# An antibody Fv against Trypanozoon protein yippee-like

The target was protein yippee-like from Trypanozoon. Its site consisted mostly of loops, with polar and charged side chains lying beside a few hydrophobic ones.

Target sequence: MVQRIRVLHCGVDSYGCGHCGAYFCDKSDVISRNFNGKFGKAYLVSRCFNFYFGPAEEKELMTGKHIVRDAFCSNCDSYFGWTYDFAYEDKERYKVSRFVVERQLLQAIAAGPAAGS

Starting Fv: VH: DVQLQESGPSLVKPSQTLSLTCSVTGDSITSRSWSWIRKFPGNRLEYMGYVNSRGEASYNPSLKSRISITRDTSKNQYYLDLNSVTTEDTATYYCANGRLDYWGQGTLVTVSA VL: DIVLTQSPATLSVTPGNSVSLSCRASQSVSIFLHWYQQKSHESPRLLIKYAMVLESGIPSRFSGSGSGTDFTLSINSVETEDFGMYFCQQNYNNQYTFGGGTKLEIK

Predicted starting complex, target first:
């Protein structure tokens, strides 16, 4: 069991859980938009909040063998992406400890006047 | 192998509080979110709300003034309290996990004078 | 509120034939649409999540399709254990609603 700290964020444009709106990451945390997941377009992001991991699994991906874990919203348990624990190919190691978030499973959260005013 | 079991009274009088318990085995209630759903006569289902892994609750707005979902982590149980019931609250009440892939057996609660 | 309308209300079928069940949302729910089966005296059972992903342990004769407002559950070669109620459910953007259900019964 892993305890998760609730992180609230405001004042910047961000992505959150498509189901419950929990904050996941800032739009500025997106490293690459050239990823694909189970539900189409996915983004590589440098950090996420308000999540927990599923079990580690070894997977043969198009870019080689990796160890990955699914990522779930800590507020509502919705799947939203995965993380790379390990990449067997050296050129893929830039992904380790980063997240892929499934764009269709997110909602955009605008930085509104109420967030800082 | 998560198992959920509802318990509580089968008959409640109007204006009273309906109180139900869900006992969870095979998982810790602090590791995920847990839901209450009810099914009215005529097969209409209504999502009532959930409590998350931190103990924070979220409710269906139609019930917001009358509903409370809480938990006791030492007993691995979570609870439904529905205040000021009427005969329109007669339904089969289910507990389920947050993803709604594990459900209890359901318990029929009748609200009648 | 997002309303889910299921059709038909009742569907009579001879085992071995294939059927499709419709669920329409009053506004887009993206892919946040899920399908449940409920047989007499049983709890609901999740069949399809996120419009098209088959839940573990569910027979491959079940499939789902759609996004946005129009969704379909298909059962290829209906078996006798498939008779019962089928519900769609959405959980998009802090809302949870169920459809009114389709009863699948033997012809």
């Amino acid at each position: 069991m892993v305890q998760r700290i609730r992180v609230l964020h405001c004042g910047v444009d961000s992505y959150g859980c498509g189901h419950c709106g929990a904050y996941f990451c800032d739009k500025s945390d997106v490293i690459s938009r050239n990823f694909n997941g189970k539900f189409g377009k996915a983004y590589l992001v440098s950090r996420c909040f308000n999540f927990y991991f599923g079990p580690a699994e070894e997977k043969e991906l198009m870019t080689g063998k990796h160890i990955v874990r699914d990522a779930f919203c800590s507020n509502c348990d919705s799947y939203f992406g995965w993380t790379y624990d390990f990449a067997y190919e050296d050129k893929e190691r830039y992904k380790v400890s980063r997240f892929v978030v499934e764009r269709q499973l997110l909602q955009a959260i605008a930085a509104g006047p109420a967030a800082g005013s | 192998d998560v198992q959920l079991q509802e318990s509580g009274p089968s008959l409640v009088k109007p204006s009273q509080t309906l109180s139900l318990t869900c006992s969870v085995t095979g998982d810790s209630i602090t590791s995920r979110s847990w839901s209450w759903i009810r099914k009215f006569p005529g097969n209409r289902l209504e999502y009532m709300g959930y409590v998350n892994s931190r103990g924070e609750a979220s409710y269906n707005p139609s019930l917001k003034s009358r509903i409370s979902i809480t938990r006791d982590t030492s007993k691995n149980q979570y609870y439904l309290d529905l205040n000021s019931v009427t005969t329109e609250d007669t339904a089969t009440y289910y507990c389920a996990n947050g993803r709604l892939d594990y459900w209890g057996q359901g318990t029929l609660v009748t609200v009648s004078a | 509120d997002i309303v889910l309308t299921q059709s038909p209300a009742t569907l009579s079928v001879t085992p071995g034939n294939s059927v499709s069940l419709s669920c329409r949302a009053s506004q887009s729910v993206s892919i946040f649409l899920h399908w449940y089966q409920q047989k007499s005296h049983e709890s609901p059972r999740l069949l399809i999540k996120y419009a098209m992903v088959l839940e573990s342990g569910i027979p491959s004769r079940f499939s789902g399709s759609g996004s946005g407002t129009d969704f379909t559950l298909s059962i290829n070669s209906v078996e006798t254990e498939d008779f019962g109620m089928y519900f769609c459910q959405q959980n998009y953007n802090n809302q949870y609603t169920f459809g009114g259900g389709t009863k699948l019964e033997i012809k």

All structures were computed, and each outcome came from comparing predicted interfaces rather than from measurement. Numbering is sequential along each chain. Binder residues are marked heavy or light, and unmarked residues belong to the target. Each step edited the template, meaning the best design so far.

## The light-chain loops at Phe39 and His19

In step 1, the sequence containing light Ser30Leu, light Val53Asp and light Tyr92Pro was predicted to bind more loosely. In CDR-L2, the valine had rested against Phe39, a ring poorly suited to a charged neighbour. The serine and tyrosine had only grazed the target. The variant could not be placed reliably, so its contacts were unknown.

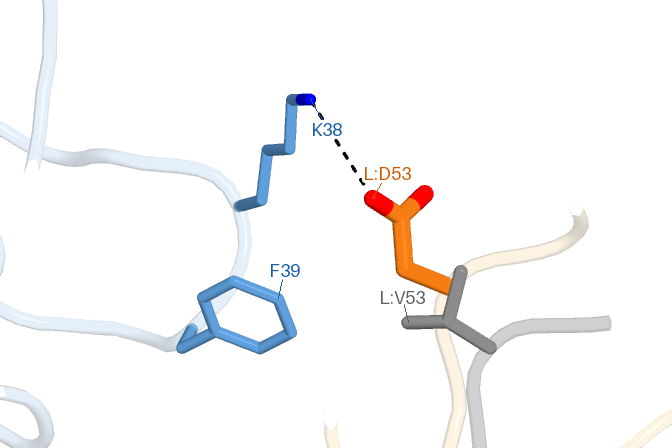
Light Val53Asp near target Lys38 and Phe39, with the old side chain gray, the new one orange and target residues blue. The close-ups each come from a single predicted structure, whose polar contacts are dashed; a bond that most other predictions lack is treated as absent in the text.

Step 2 combined heavy Gly98Trp, light Asn93Arg and light Asn94Ser, which were detrimental to predicted binding. Both CDR-L3 asparagines had hydrogen-bonded to His19 backbone to backbone, while the CDR-H3 glycine lay near Cys76 and Asp77. Larger side chains may have disturbed this fit, but no dependable structure emerged.

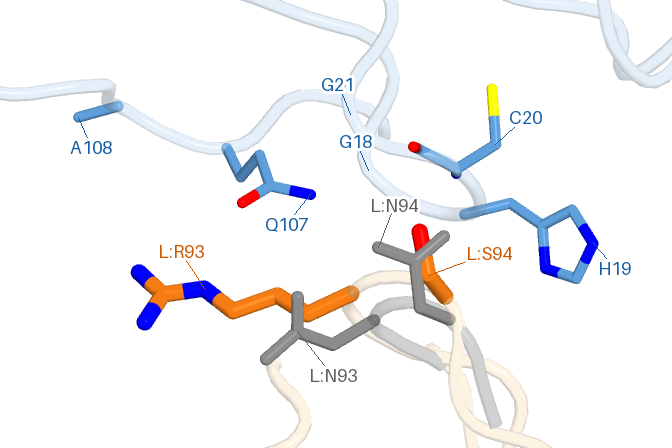
Light Asn93Arg and light Asn94Ser near target Gly18, His19 and Cys20.

For heavy Asn52Leu, light Ile31Pro and light Asn93Phe in step 3, the computed change in binding was a large decrease. Leucine could not supply the CDR-H2 asparagine's side-chain hydrogen bond to Asn75. Proline replaced a CDR-L1 isoleucine nestled against Phe39, Gln104 and Leu105, and phenylalanine added bulk beside Gly18 and His19. Any of these could have mattered, and the variant's placement was uncertain.

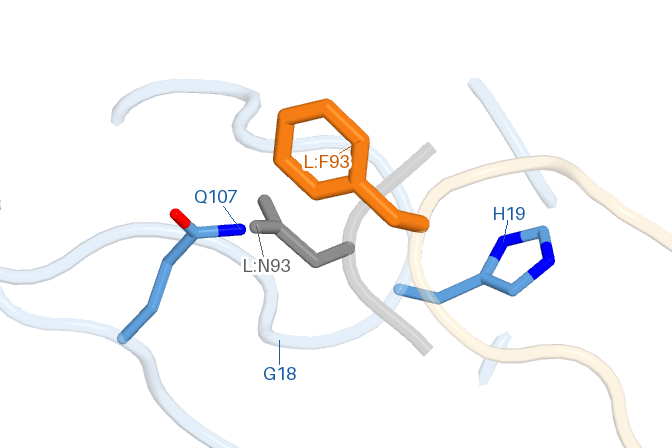
Light Asn93Phe near target Gly18, His19 and Gln107.

## The heavy-chain loops along Asn75 to Asp77

With heavy Ser28Pro, heavy Arg32Ile and heavy Ser33Val, the step 4 sequence was modelled as binding more loosely. Of these CDR-H1 residues, only heavy Ser33 had been well engaged, hydrogen-bonding to Asp77. Losing its hydroxyl was a plausible cause, though the new interface was too uncertain to inspect.

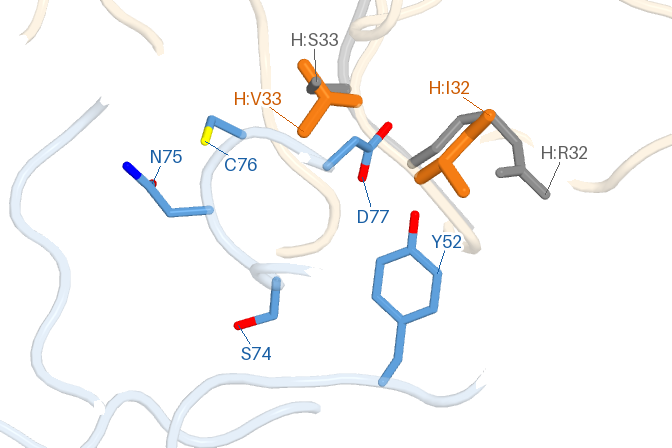
Heavy Ser33Val and heavy Arg32Ile near target Tyr52, Asn75 and Asp77.

In step 5, heavy Ser58Tyr alone was beneficial for predicted binding. The CDR-H2 serine had made no lasting contact, whereas tyrosine lay against Asn75 and hydrogen-bonded to it. The ring apparently supplied both a packing surface and the reach that serine lacked. This design became the template.

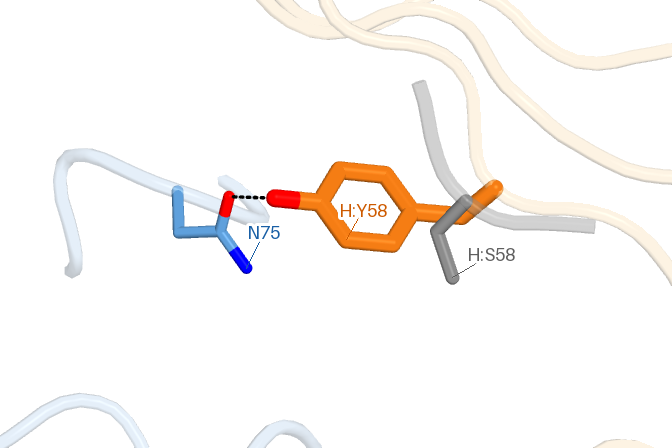
Heavy Ser58Tyr beside target Asn75.

For step 6, heavy Tyr58Ser, heavy Arg99Asn and light Tyr50His gave a decrease in computed binding. The reversion gave up the new Asn75 contacts. In CDR-H3, asparagine kept the arginine's bond to the Asp77 backbone but lost its bond to Tyr52 and its packing against Phe72 and Asp77. The CDR-L2 histidine still met Phe39 and Leu105, making the shortened heavy-chain residues the likelier cause.

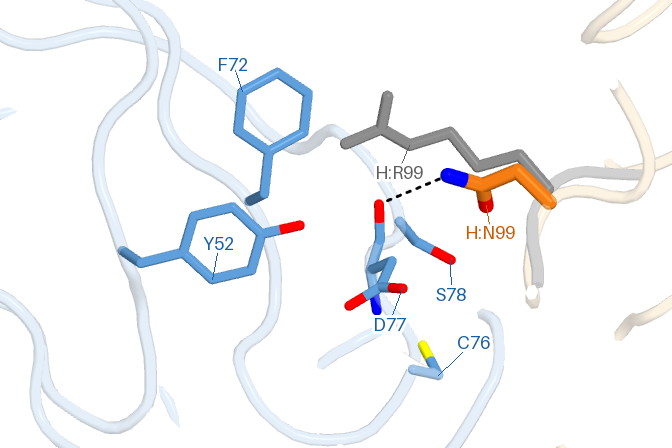
Heavy Arg99Asn near target Tyr52, Phe72 and Asp77.

## Both chains around His19, Asn75 and Cys76

The step 7 sequence, containing heavy Gly98Asn, light Phe32Leu and light Tyr96Trp, was predicted to bind more tightly. The CDR-H3 asparagine added a hydrogen bond to the Cys76 backbone, and the CDR-L1 leucine preserved packing against Gly18, His19 and Leu105. The CDR-L3 tryptophan lost the tyrosine's hydrogen bond to His19, while light Asn91 gained one. Elsewhere, heavy Tyr50 met Cys76, light Asn94 met Cys20, and heavy Ser33 lost a bond to Asp77. No single edit could be credited, and all three entered the template.

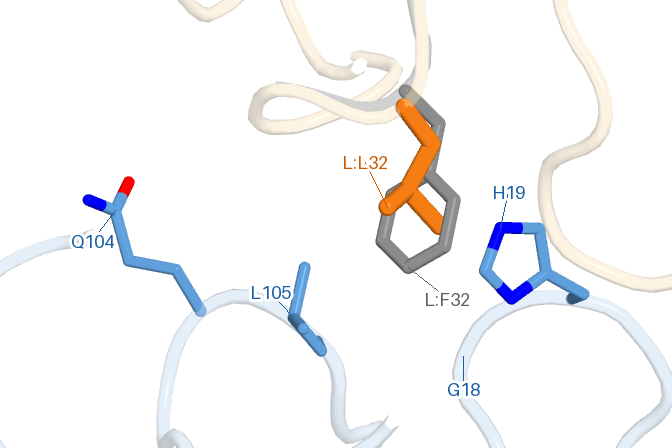
Light Phe32Leu near target Gly18, His19 and Leu105.

Heavy Arg32Phe, heavy Asn52Leu and heavy Tyr58Gln, in step 8, were highly detrimental to modelled binding. The asparagine and tyrosine had both held Asn75 through hydrogen bonds and packing, while the arginine only brushed Asp77. A weakened hold on Asn75 seemed likely, but no trustworthy arrangement was obtained.

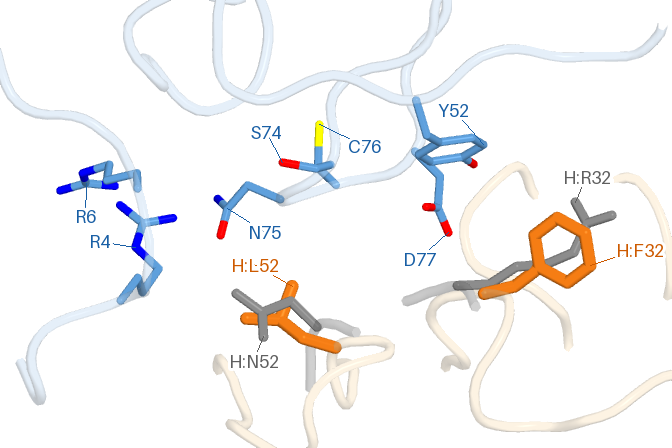
Heavy Asn52Leu and heavy Arg32Phe near target Tyr52, Asn75 and Asp77.

## The N-terminal edge and the central loops

In step 9, the expected change in binding for heavy Arg54Lys, light Ile31Asn and light Tyr92Ile was a steep decrease. The CDR-H2 arginine had bonded to the Arg4 backbone and lain against Arg6 despite their like charges. Lysine kept the charge without the flat guanidinium group, and asparagine made the partner of Phe39 and Leu105 polar. The tyrosine had been marginal. With the variant's position unresolved, the cause remained open.

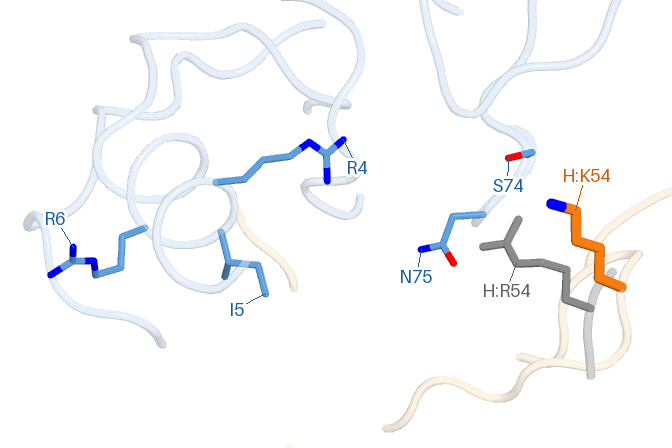
Heavy Arg54Lys near target Arg4, Arg6 and Ser74.

Carrying heavy Ser31Phe, heavy Asn52Gly and light Asn94His, the step 10 sequence bound more loosely in the prediction. The CDR-H1 phenylalanine only skimmed the target, and histidine retained the contacts with His19 and Cys20. Glycine lost the hydrogen bond and packing at Asn75, again suggesting that the CDR-H2 amide mattered.

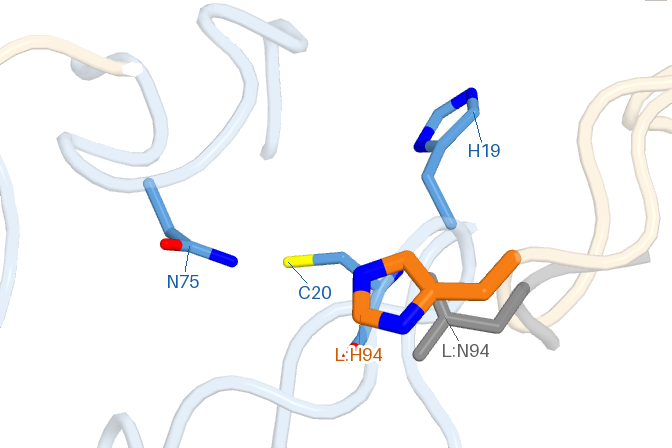
Light Asn94His near target His19, Cys20 and Asn75.

Step 11 introduced heavy Ser33Thr, heavy Arg99Tyr and light Leu32Tyr, which were strongly detrimental to computed binding. Threonine gained a bond to Asp77, and the light-chain tyrosine gained one to the Leu105 backbone. However, bonds were lost from heavy position 33 to Asn75, heavy position 99 to Tyr52, and light Asn91 to His19. The new hydrogen bonds apparently did not make up for the old.

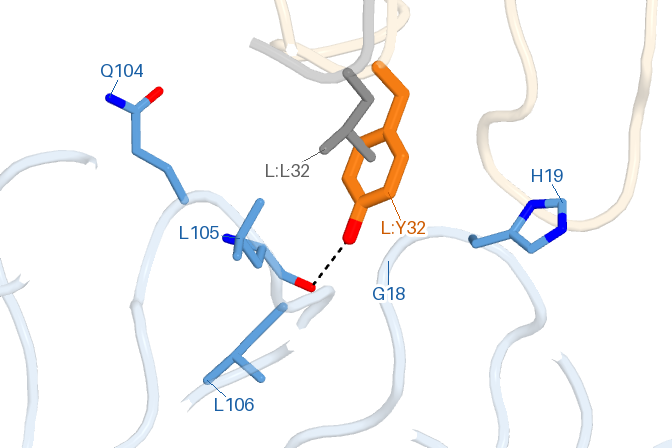
Light Leu32Tyr near target Gly18, His19 and Leu105.

With heavy Arg54Asn, heavy Asn98Trp and light Trp96Phe in step 12, predicted binding fell sharply. Asparagine kept the Arg4 backbone bond but left Arg6, and phenylalanine lay against His19. The new tryptophan spread across His19 and Cys76 to Ser78, yet heavy Ser33 and heavy Tyr50 lost their bonds to Asn75. Its bulk may have displaced that loop, although the edits were not separated.

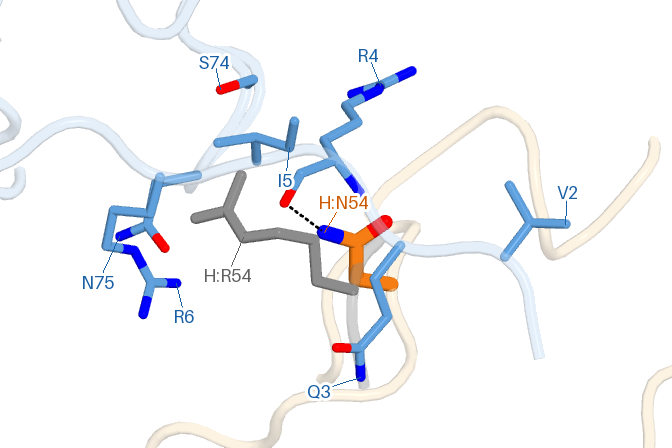
Heavy Arg54Asn near target Arg4, Arg6 and Ser74.

The step 13 sequence, with heavy Ser31Gly, light Ser30Gly and light Met52Lys, was computed to bind more tightly. The CDR-H1 glycine only grazed the target, the CDR-L1 glycine gave up a bond to the Gln104 backbone, and the CDR-L2 position made no persistent contact before or after. Elsewhere, heavy Ser53 gained a bond to the Ser74 backbone and light Tyr50 replaced light Asn91 in bonding to His19, while light Leu32 left Leu105. The edited residues' own contacts did not explain the gain; the glycines may have let the loops resettle. All three edits were carried into the template.

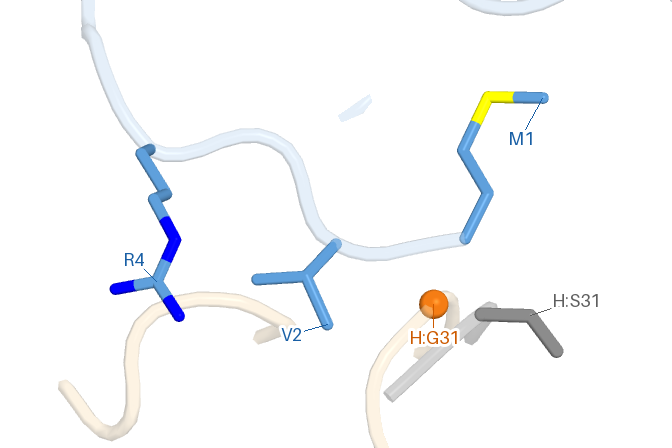
Heavy Ser31Gly near target Met1, Val2 and Arg4.

## The surface from Tyr52 to Cys20

In step 14, heavy Arg32Gly, light Leu32Phe and light Trp96Tyr were very detrimental to predicted binding. In this template the arginine lay against Tyr52 and Asp77, packing that glycine lost. Both light-chain reversions still engaged His19, although tyrosine lacked the tryptophan's contact with Cys76. Either loss could have contributed.

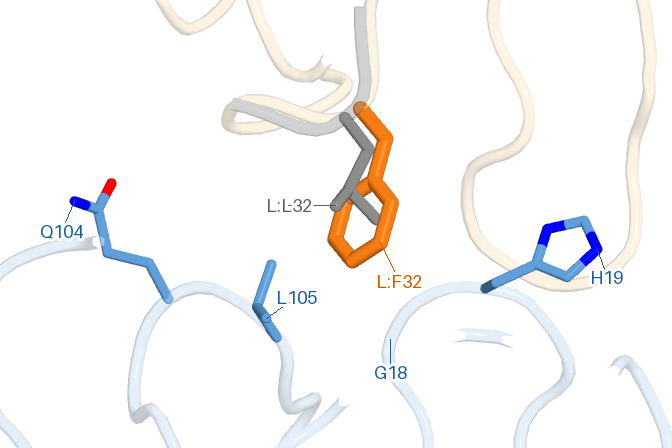
Light Leu32Phe near target Gly18, His19 and Leu105.

For heavy Arg32Asn, heavy Tyr50Arg and heavy Arg99Phe in step 15, modelled binding decreased. All three new residues made only glancing contact. The tyrosine's bond to Asn75 vanished, as did both original arginines' hold on Tyr52 and Asp77. Arginine's length and positive charge probably suited that aromatic and acidic patch better than the replacements did.

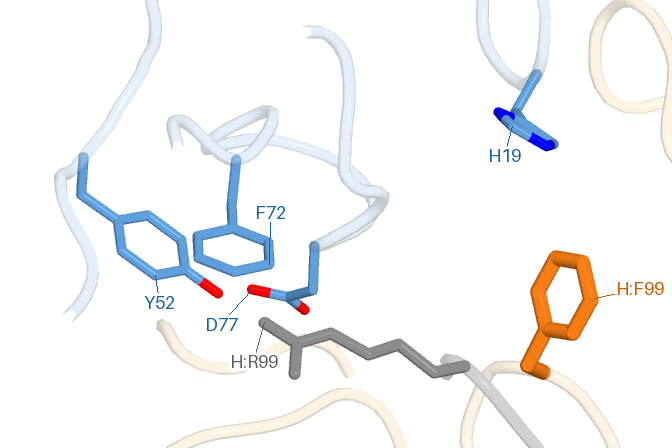
Heavy Arg99Phe near target His19, Tyr52, Phe72 and Asp77.

In step 16, the sequence containing heavy Tyr58Leu, light Tyr92Ile and light Asn94Ala was predicted to bind far more loosely. Leucine lost the tyrosine's hydrogen bonds to Arg6 and Asn75. Alanine kept the His19 backbone bond but no longer rested on Cys20, isoleucine stayed peripheral, and light Tyr50 lost its bond to His19. Given step 5, removing heavy Tyr58 probably explained part of the drop.

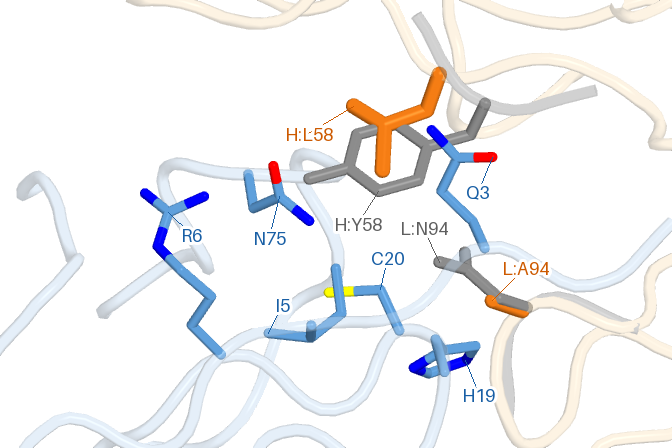
Light Asn94Ala and heavy Tyr58Leu near target Arg6, His19, Cys20 and Asn75.

## The whole interface

The best design was the template from step 13, predicted to bind far better than the start, with a confidently modelled interface. Its heavy chain carried Ser31Gly, Ser58Tyr and Gly98Asn, and its light chain carried Ser30Gly, Phe32Leu, Met52Lys and Tyr96Trp.

Final Fv: VH: DVQLQESGPSLVKPSQTLSLTCSVTGDSITGRSWSWIRKFPGNRLEYMGYVNSRGEAYYNPSLKSRISITRDTSKNQYYLDLNSVTTEDTATYYCANNRLDYWGQGTLVTVSA VL: DIVLTQSPATLSVTPGNSVSLSCRASQSVGILLHWYQQKSHESPRLLIKYAKVLESGIPSRFSGSGSGTDFTLSINSVETEDFGMYFCQQNYNNQWTFGGGTKLEIK

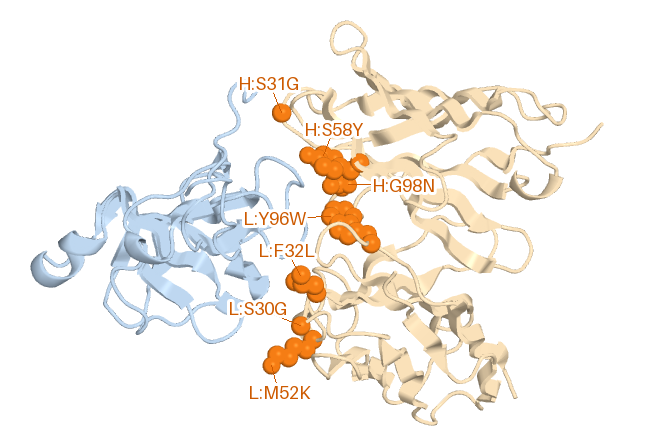
The final complex, with the target pale blue, the binder pale orange and side chains that differ from the start as orange spheres.

The predictions favored a polar grip on the target's Ser74 to Asp77 loop. Heavy Ser33, heavy Tyr50, heavy Asn52 and heavy Tyr58 surrounded Asn75 with hydroxyls and an amide, and heavy Asn98 bonded to the Cys76 backbone. They also favored arginines at heavy positions 32 and 99 against Tyr52 and Asp77, and at heavy position 54 beside Arg6, which formed a salt bridge with heavy Glu56.

On the light chain, the favored design covered Phe39 and Leu105 with the hydrophobic surfaces of light Ile31, light Tyr50 and light Val53. It enclosed His19 with light Leu32, light Trp96 and the CDR-L3 backbone.

The predictions disfavored combinations that removed Asn75's partners, replaced those arginines, put tryptophan at heavy position 98, introduced loop prolines or made Phe39's neighbours more polar. Only heavy Ser58Tyr was tested alone, so the other preferences remained inferences from grouped edits and modelled contacts.